Target, an HTH LytTR-type domain-containing protein from Phocaeicola: MRITLSDQKFLPLFDTIIETHLMNTFNVMPNYLTVSNNTILVRVLDTGIVYISSDGSYTTMKLINGEEYTFSFNLSAFEKIIEQQLKDHASIFIRVGRSLVINSNFIYVININKQELILADTKTSAKFILHVSKEALKVLKSLVEKSII

Starting design, a 74-residue minibinder: SPEEELLSQMIERVQAVLRLLSAKEAEAERKRKETGSGEDKAMYAQLMRNIRASKEYFQGVLRALEAMYEEARQ

The two are predicted to dock like this:
């Protein structure tokens, strides 16, 4: 390979390329999720979604501010919306059993014996107590301990 | 040779970047585990994903530079 610039000028250009890449690497921006039906549109930051639960027919999204919104599509359809819109960022959302998807960044307490999962944000004092099977909690605890999230 | 010296300096810079990225990843992980804020945890998780992608990129650059350096020595 032939270098068309002098060696003295090439290294500063290389350093600039590195610095630009690092600036982009460290620039973190939140992502929006848009969920809608015929009558309502909800636009929220992924960081504001605590969990999504389903009763088989309806799926409810619970927000950090305590608000919730219910849609007439199932949990698997909600997961597809998350994956489509959030792409790599969707990895924070973890399926727990048949009826629950949680935002793993809010995991506060996993109590297997009580069958309790506590999702919390100490900054806002928000706290959400979910009843979850022992089997699902054992798996979730293992994922957290292995730093898989 | 001048080519070998230039490549050696470029390799050194990429190695320093990879060390920096590893240190920043560890710091982000520590901060993610220490914070009680889900919003902050999500930010650190995204930062760690960005750093891992950047490490993959610079590891590829390093491999290419090392191959060029070895070729220049022959």
């Amino acid at each position: 390979m032939r270098i068309t610039l002098s060696d003295q000028k090439f290294l500063p250009l290389f350093d600039t390329i590195i610095e630009t890449h690092l600036m982009n690497t460290f620039n973190v921006m939140p992502n929006y999720l848009t969920v809608s039906n015929n009558t309502i549109l909800v636009r929220v930051l992924d960081t504001g979604i605590v969990y999504i639960s389903s009763d088989g027919s309806y799926t409810t999204m619970k927000l950090i501010n305590g608000e919730e919104y219910t849609f007439s599509f199932n949990l698997s359809a909600f997961e597809k919306i998350i994956e489509q819109q959030l792409k790599d960022h969707a990895s924070i959302f973890i399926r727990v059993g048949r009826s629950l998807v949680i935002n793993s960044n809010f995991i506060y307490v996993i109590n297997i014996n009580k069958q309790e999962l506590i999702l919390a944000d100490t900054k806002t004092s928000a706290k959400f107590i979910l009843h979850v099977s022992k089997e699902a909690l054992k798996v979730l605890k293992s994922l957290v301990e292995k730093s898989i999230i | 040779s001048p080519e070998e010296e230039l490549l050696s300096q470029m390799i050194e810079r990429v190695q320093a970047v990879l060390r920096l990225l590893s240190a920043k990843e560890a710091e982000a992980e520590r901060k993610r585990k220490e914070t009680g804020s889900g919003e902050d945890k999500a930010m650190y998780a995204q930062l760690m994903r960005n750093i891992r992608a950047s490490k993959e990129y610079f590891q590829g650059v390093l491999r290419a530079l090392e191959a060029m350096y070895e070729e220049a020595r022959q």

The binder's first helix lay along a hydrophobic target surface running from Phe10 and Leu11 through Phe14 and Ile18 to Phe26. A loop at binder positions 36 and 37 met target Asp121 and Thr122, and the second helix ran back past target Asn105, His89, Val28 and His21. All structures here were modeled, so every effect on binding is a prediction, not a measurement.

## Variant 1

Changing arginine 13 to tyrosine and phenylalanine 58 to glycine made the binder far less likely to bind, by the model. No reliable pose emerged. Arg13 had formed a salt bridge with target Asp15, and Phe58 had covered target Ile18 and His21. Losing either the charge or the ring could have been responsible.

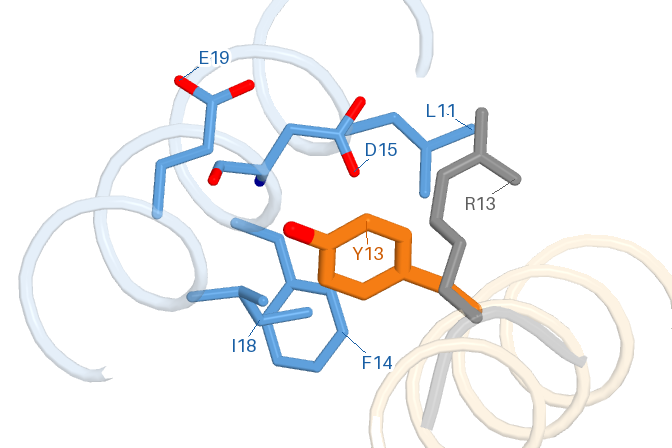
Arginine 13 to tyrosine, overlaid on the earlier pose near target Phe14 and Asp15, with the old side chain gray, the new one orange and target residues blue. Each close-up shows one of several predicted models, with close polar atoms joined by dashes; some don't hold up in repeat predictions, and the text doesn't count them.

## Variant 2

With glutamate 39 to leucine, alanine 45 to tyrosine and glutamine 46 to leucine, predicted affinity rose sharply. Glu39 and Ala45 had only grazed the target, whereas Leu39 packed against its Thr47 and Phe106, and Tyr45 against its Ser91 and Ile92. Leu46 gave up a hydrogen bond to target His89 but stayed against it and reached Ile92. Added hydrophobic burial along the second helix probably helped, though no substitution was tested alone. All three were carried forward.

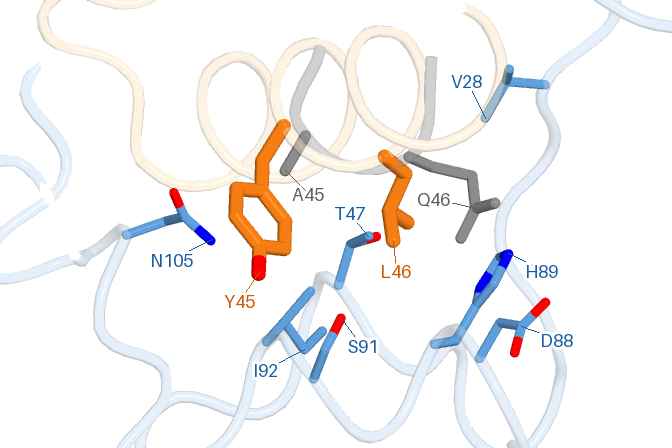
Glutamine 46 to leucine and alanine 45 to tyrosine, with target His89, Ser91 and Ile92.

## Variant 3

Lysine 24 to serine, aspartate 40 to asparagine and asparagine 50 to aspartate gave a much lower predicted affinity than the best design so far. The model could not place this binder reliably. Lys24 had rested on target Phe26, while Asp40 only brushed target Lys123. Asn50 had hydrogen-bonded to the backbone of target Thr25, a donor role that aspartate would be unable to fill.

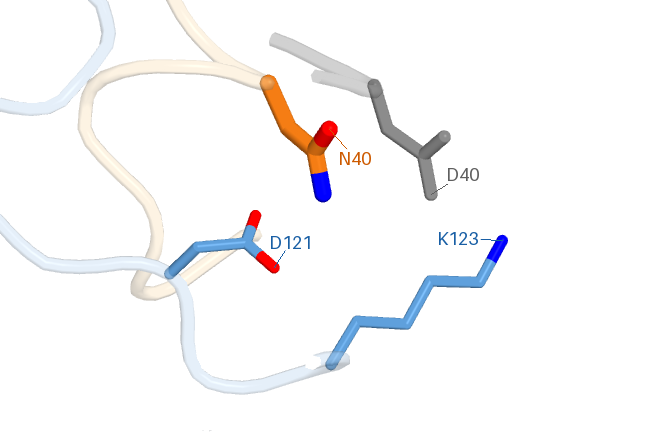
Aspartate 40 to asparagine, overlaid on the earlier pose beside target Asp121 and Lys123.

## Variant 4

The variant with leucine 6 to tyrosine and leucine 46 to glutamate was expected to be a much weaker binder. Tyr6 kept contact with target Leu11 and added a backbone hydrogen bond at Asp7. Glu46 hydrogen-bonded to target His89 but lost Ile92 and sat near the target's Asp46, suggesting charge repulsion. Binder Met43 also came away from target residues 28 to 30.

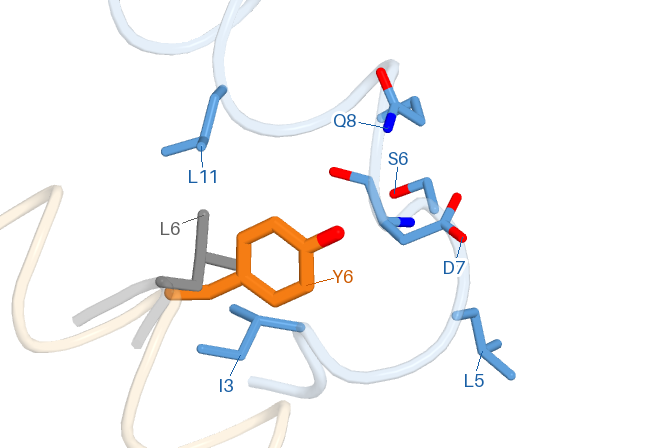
Leucine 6 to tyrosine, with target Asp7 and Leu11.

## Variant 5

Predicted affinity fell steeply with leucine 6 to phenylalanine and leucine 47 to glycine. Leu6 had touched target Leu11, and Leu47 target Phe26 and Val28. There was no trustworthy new pose, but glycine would remove that packing and could loosen the second helix.

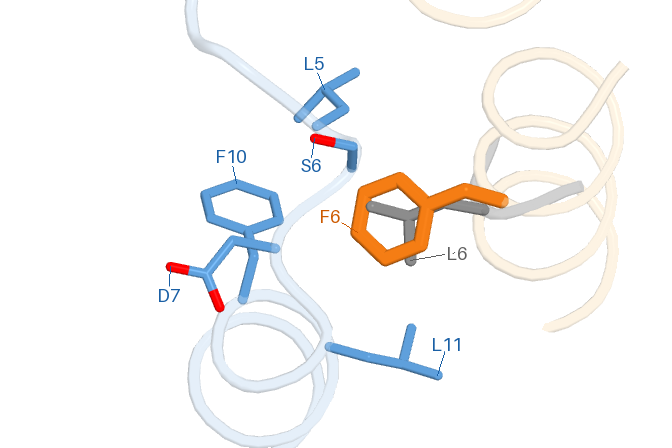
Leucine 6 to phenylalanine, overlaid on the earlier pose near target Phe10 and Leu11.

## Variant 6

Glycine 38 to phenylalanine with methionine 43 to phenylalanine left the design far less likely to bind, by the model. The binder shifted, and Phe38 met target Gly48 and Ile64 in place of the old backbone hydrogen bond to Asp121. Phe43 kept target Val28 but lost Met29 and Pro30, and the loop's bonds to target Thr122 broke. The rings may have been too bulky for the original fit.

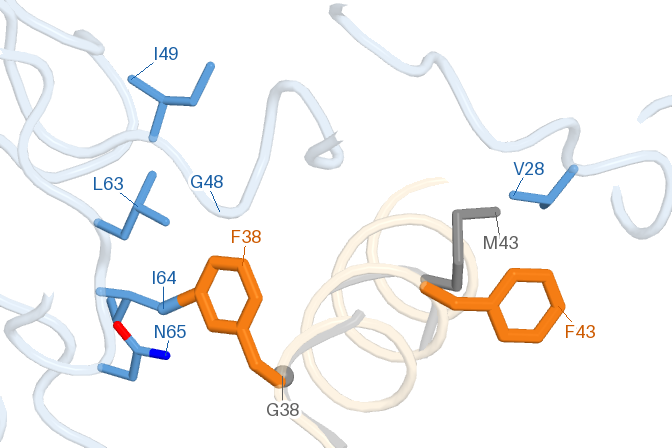
Glycine 38 and methionine 43 to phenylalanine near target Val28, Gly48 and Ile64, with the old binder overlaid on the new pose.

## Variant 7

After leucine 21 to glycine and arginine 32 to tryptophan, predicted affinity was much lower. No dependable complex was found. Both old residues had tied the first helix to the target, Leu21 by packing against Leu22 and Phe26, and Arg32 by a hydrogen bond to Asn105. Either loss might have mattered.

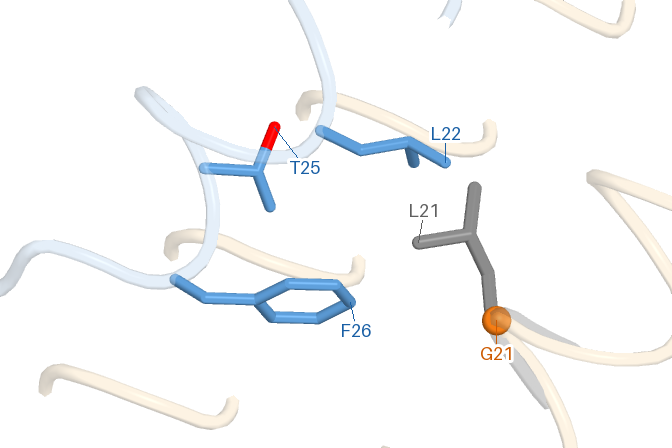
Leucine 21 to glycine, overlaid on the earlier pose beside target Leu22 and Phe26.

## Variant 8

Glutamine 9 to asparagine plus asparagine 50 to leucine produced what was expected to be a far weaker binder. Its placement was uncertain. Gln9 had reached target Leu11, perhaps too far for asparagine, and leucine could not reproduce the hydrogen bond from Asn50 to the target backbone.

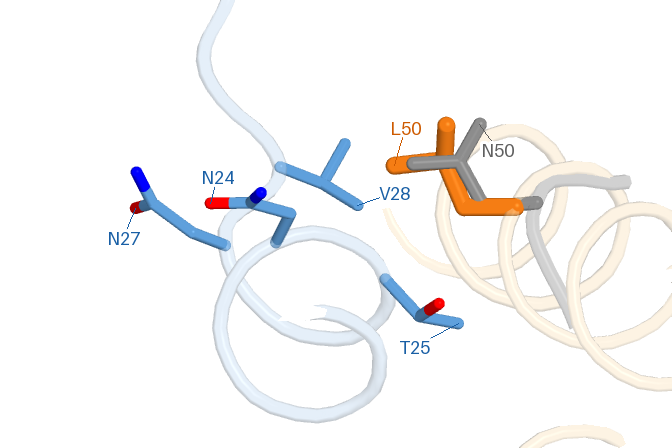
Asparagine 50 to leucine, overlaid on the earlier pose near target Asn24 and Thr25.

## Variant 9

Leucine 47 to methionine and asparagine 50 to arginine raised predicted affinity. Met47 touched the same target Phe26 and Val28 as leucine had. Arg50 hydrogen-bonded to the backbone of target Asn24 and Asn27, packed against Thr25 and Val28, and formed a salt bridge with Asp88, although binder Ser54 lost its bond to Thr25. The long, positive side chain seemed the likelier contributor, but it was not tested separately. Both substitutions joined the best design so far.

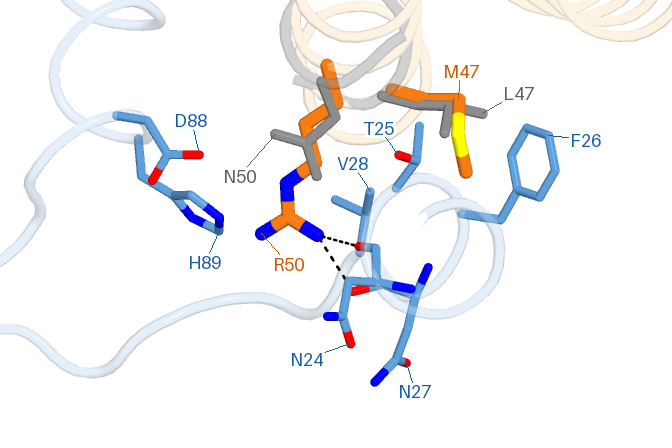
Asparagine 50 to arginine and leucine 47 to methionine, with target Asn24, Phe26, Asn27 and Asp88.

## Variant 10

With valine 14 to tyrosine and valine 17 to methionine, the design was far less likely to bind, by the model. The valines had sat against target Phe14 and Ile18, respectively. Larger side chains may have crowded the first helix off this surface, though no reliable pose was available to show it.

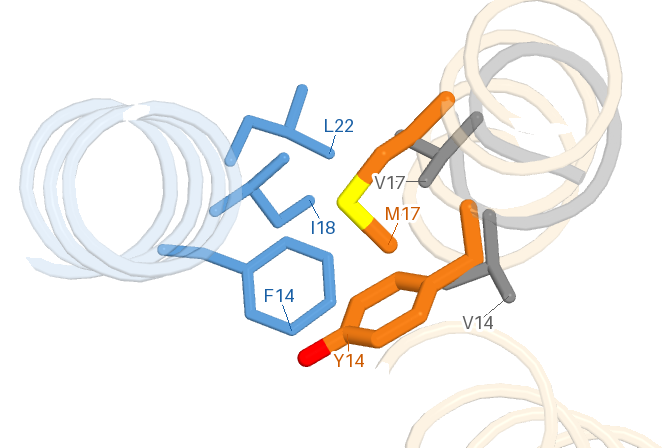
Valine 14 to tyrosine and valine 17 to methionine, overlaid on the earlier pose by target Phe14 and Ile18.

## Variant 11

Glutamate 3 to lysine and arginine 49 to lysine left predicted affinity essentially unchanged. Glu3 had hardly reached target Ile3, while Lys3 touched target Leu5. Lys49 stayed against target Ser91 without arginine's hydrogen bond. Both positions appeared tolerant, and neither substitution was kept.

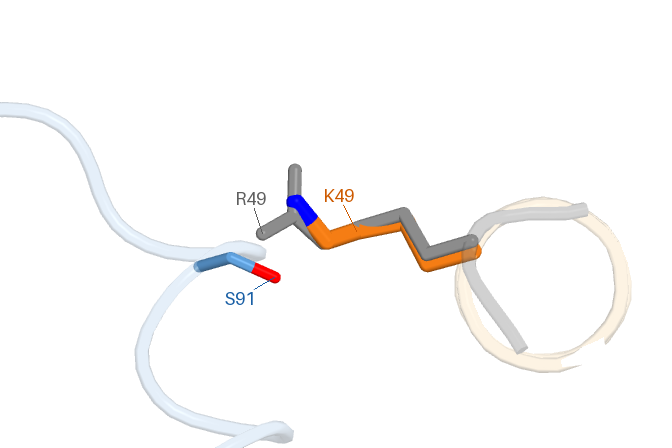
Arginine 49 to lysine, beside target Ser91.

## Variant 12

Pairing arginine 13 to tyrosine with leucine 65 to phenylalanine lowered predicted affinity greatly. Tyr13 replaced the salt bridge to target Asp15 with a hydrogen bond, and Phe65 packed against target Phe14, which leucine had only skimmed. Binder Gln9, Val17 and Leu21 each lost a contact, suggesting that the first helix sat less well. Tyr13 had also appeared in variant 1, but never alone.

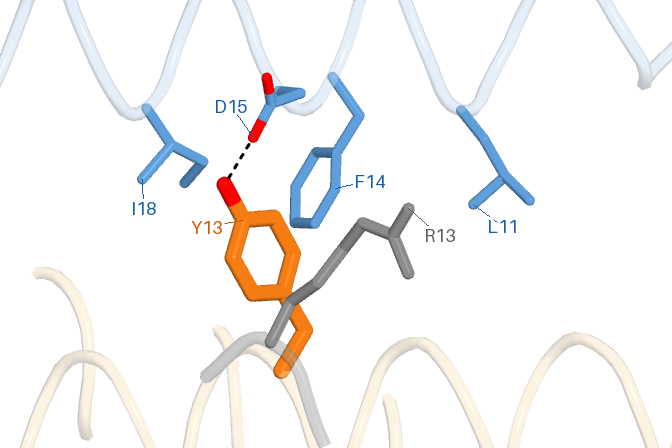
Arginine 13 to tyrosine, with target Phe14, Asp15 and Ile18.

## Variant 13

Tyrosine 45 to arginine, with methionine 47 to leucine, was expected to make a much weaker binder. Arg45 hydrogen-bonded to target Ser104 but abandoned Ser91 and Ile92, and binder Arg32 lost its bond to target Asn105. Leu47 kept the same partners and had served well earlier, so the missing ring was the likelier cause.

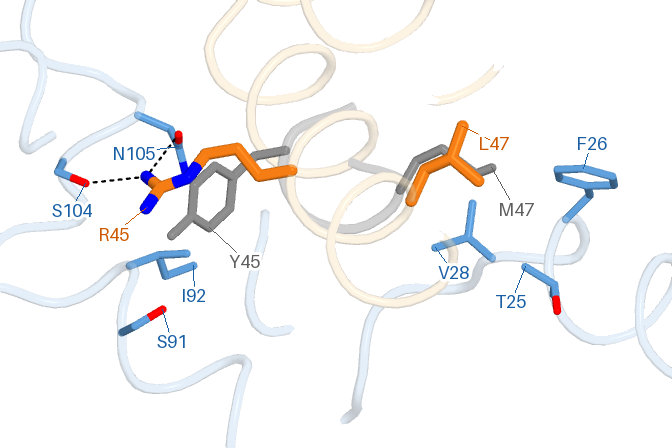
Tyrosine 45 to arginine and methionine 47 to leucine, with target Phe26, Val28, Ile92 and Ser104.

## Variant 14

Predicted affinity dropped heavily with glutamine 9 to leucine, arginine 50 to aspartate and leucine 65 to alanine. The model settled on no convincing pose. Gln9 had touched target Leu11, and Leu65 had scarcely met target Phe14. Asp50 would forfeit arginine's hydrogen bonds and bring a negative charge toward target Asp88, a plausible explanation that also fit variant 3.

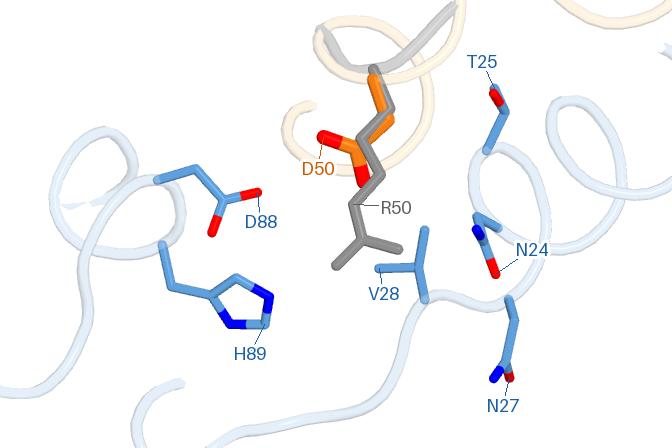
Arginine 50 to aspartate, overlaid on the earlier pose near target Asn24, Asn27 and Asp88.

## Variant 15

Leucine 39 to lysine and leucine 46 to glutamine made binding far less likely, by the model. No pose could be trusted. Leu39 had lain against target Thr47 and Phe106, and Leu46 against target His89 and Ile92, so polar replacements probably undid useful hydrophobic packing.

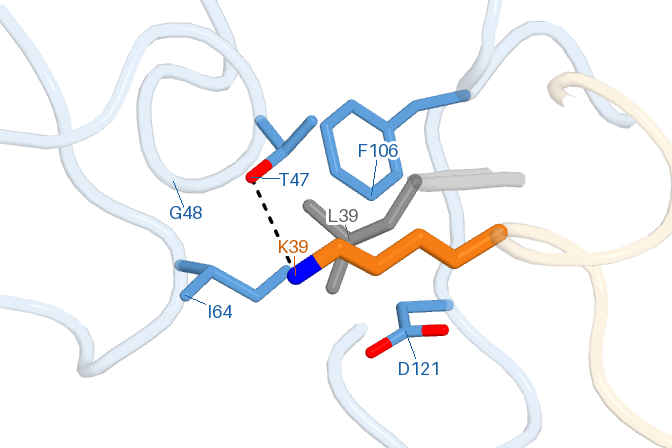
Leucine 39 to lysine, with target Thr47 and Phe106.

## Variant 16

With glycine 36 to lysine, glycine 38 to serine and leucine 39 to arginine, predicted affinity was far lower. Lys36 lost glycine's hydrogen bonds to target Thr122, and Arg39 kept target Thr47 but lost Phe106. Ser38 added hydrogen bonds to target Asn105, Ala120 and Asp121, while binder Ser37 lost its own to Asp121. The new bonds apparently could not offset the losses.

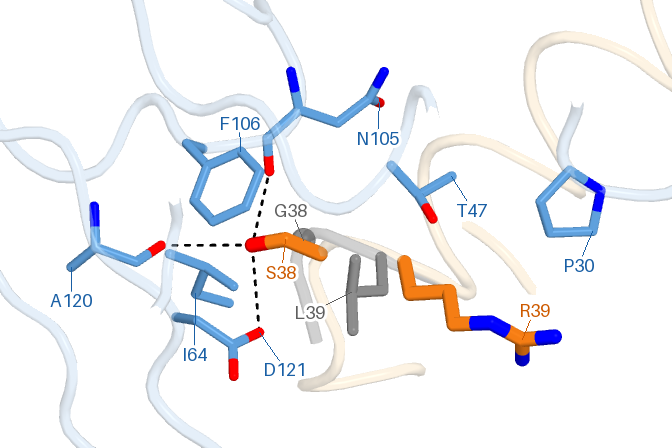
Glycine 38 to serine and leucine 39 to arginine, with target Thr47, Phe106 and Asp121.

## The final design

The best design overall was variant 9: SPEEELLSQMIERVQAVLRLLSAKEAEAERKRKETGSGLDKAMYYLMMRRIRASKEYFQGVLRALEAMYEEARQ

It carried Leu39, Tyr45, Leu46, Met47 and Arg50, all on the second helix. Its interface was modeled with confidence, and its predicted affinity was far higher than that of the start.

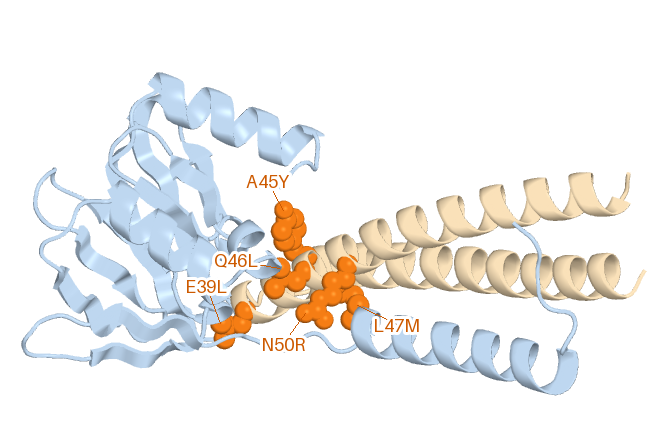
The final complex, with the target pale blue, the binder pale orange and side chains that differ from the start as orange spheres.

Because substitutions came in groups, preferences at single positions remained inferences. The predictions favored hydrophobic side chains on the second helix: leucine at 39 against target Phe106, tyrosine at 45 and leucine at 46 around target Ile92, and methionine or leucine at 47 against target Phe26. Position 50 appeared to suit a hydrogen-bond donor, preferably arginine reaching target Asp88. They also favored keeping binder Arg13 opposite target Asp15, compact valines at 14 and 17, and glycines at 36 and 38. The changes to avoid, on these predictions, were acidic residues at 46 or 50, positive charges at 39 or 45, added bulk in tight spots, and glycine in place of Leu21, Phe58 or the hydrophobic residue at 47.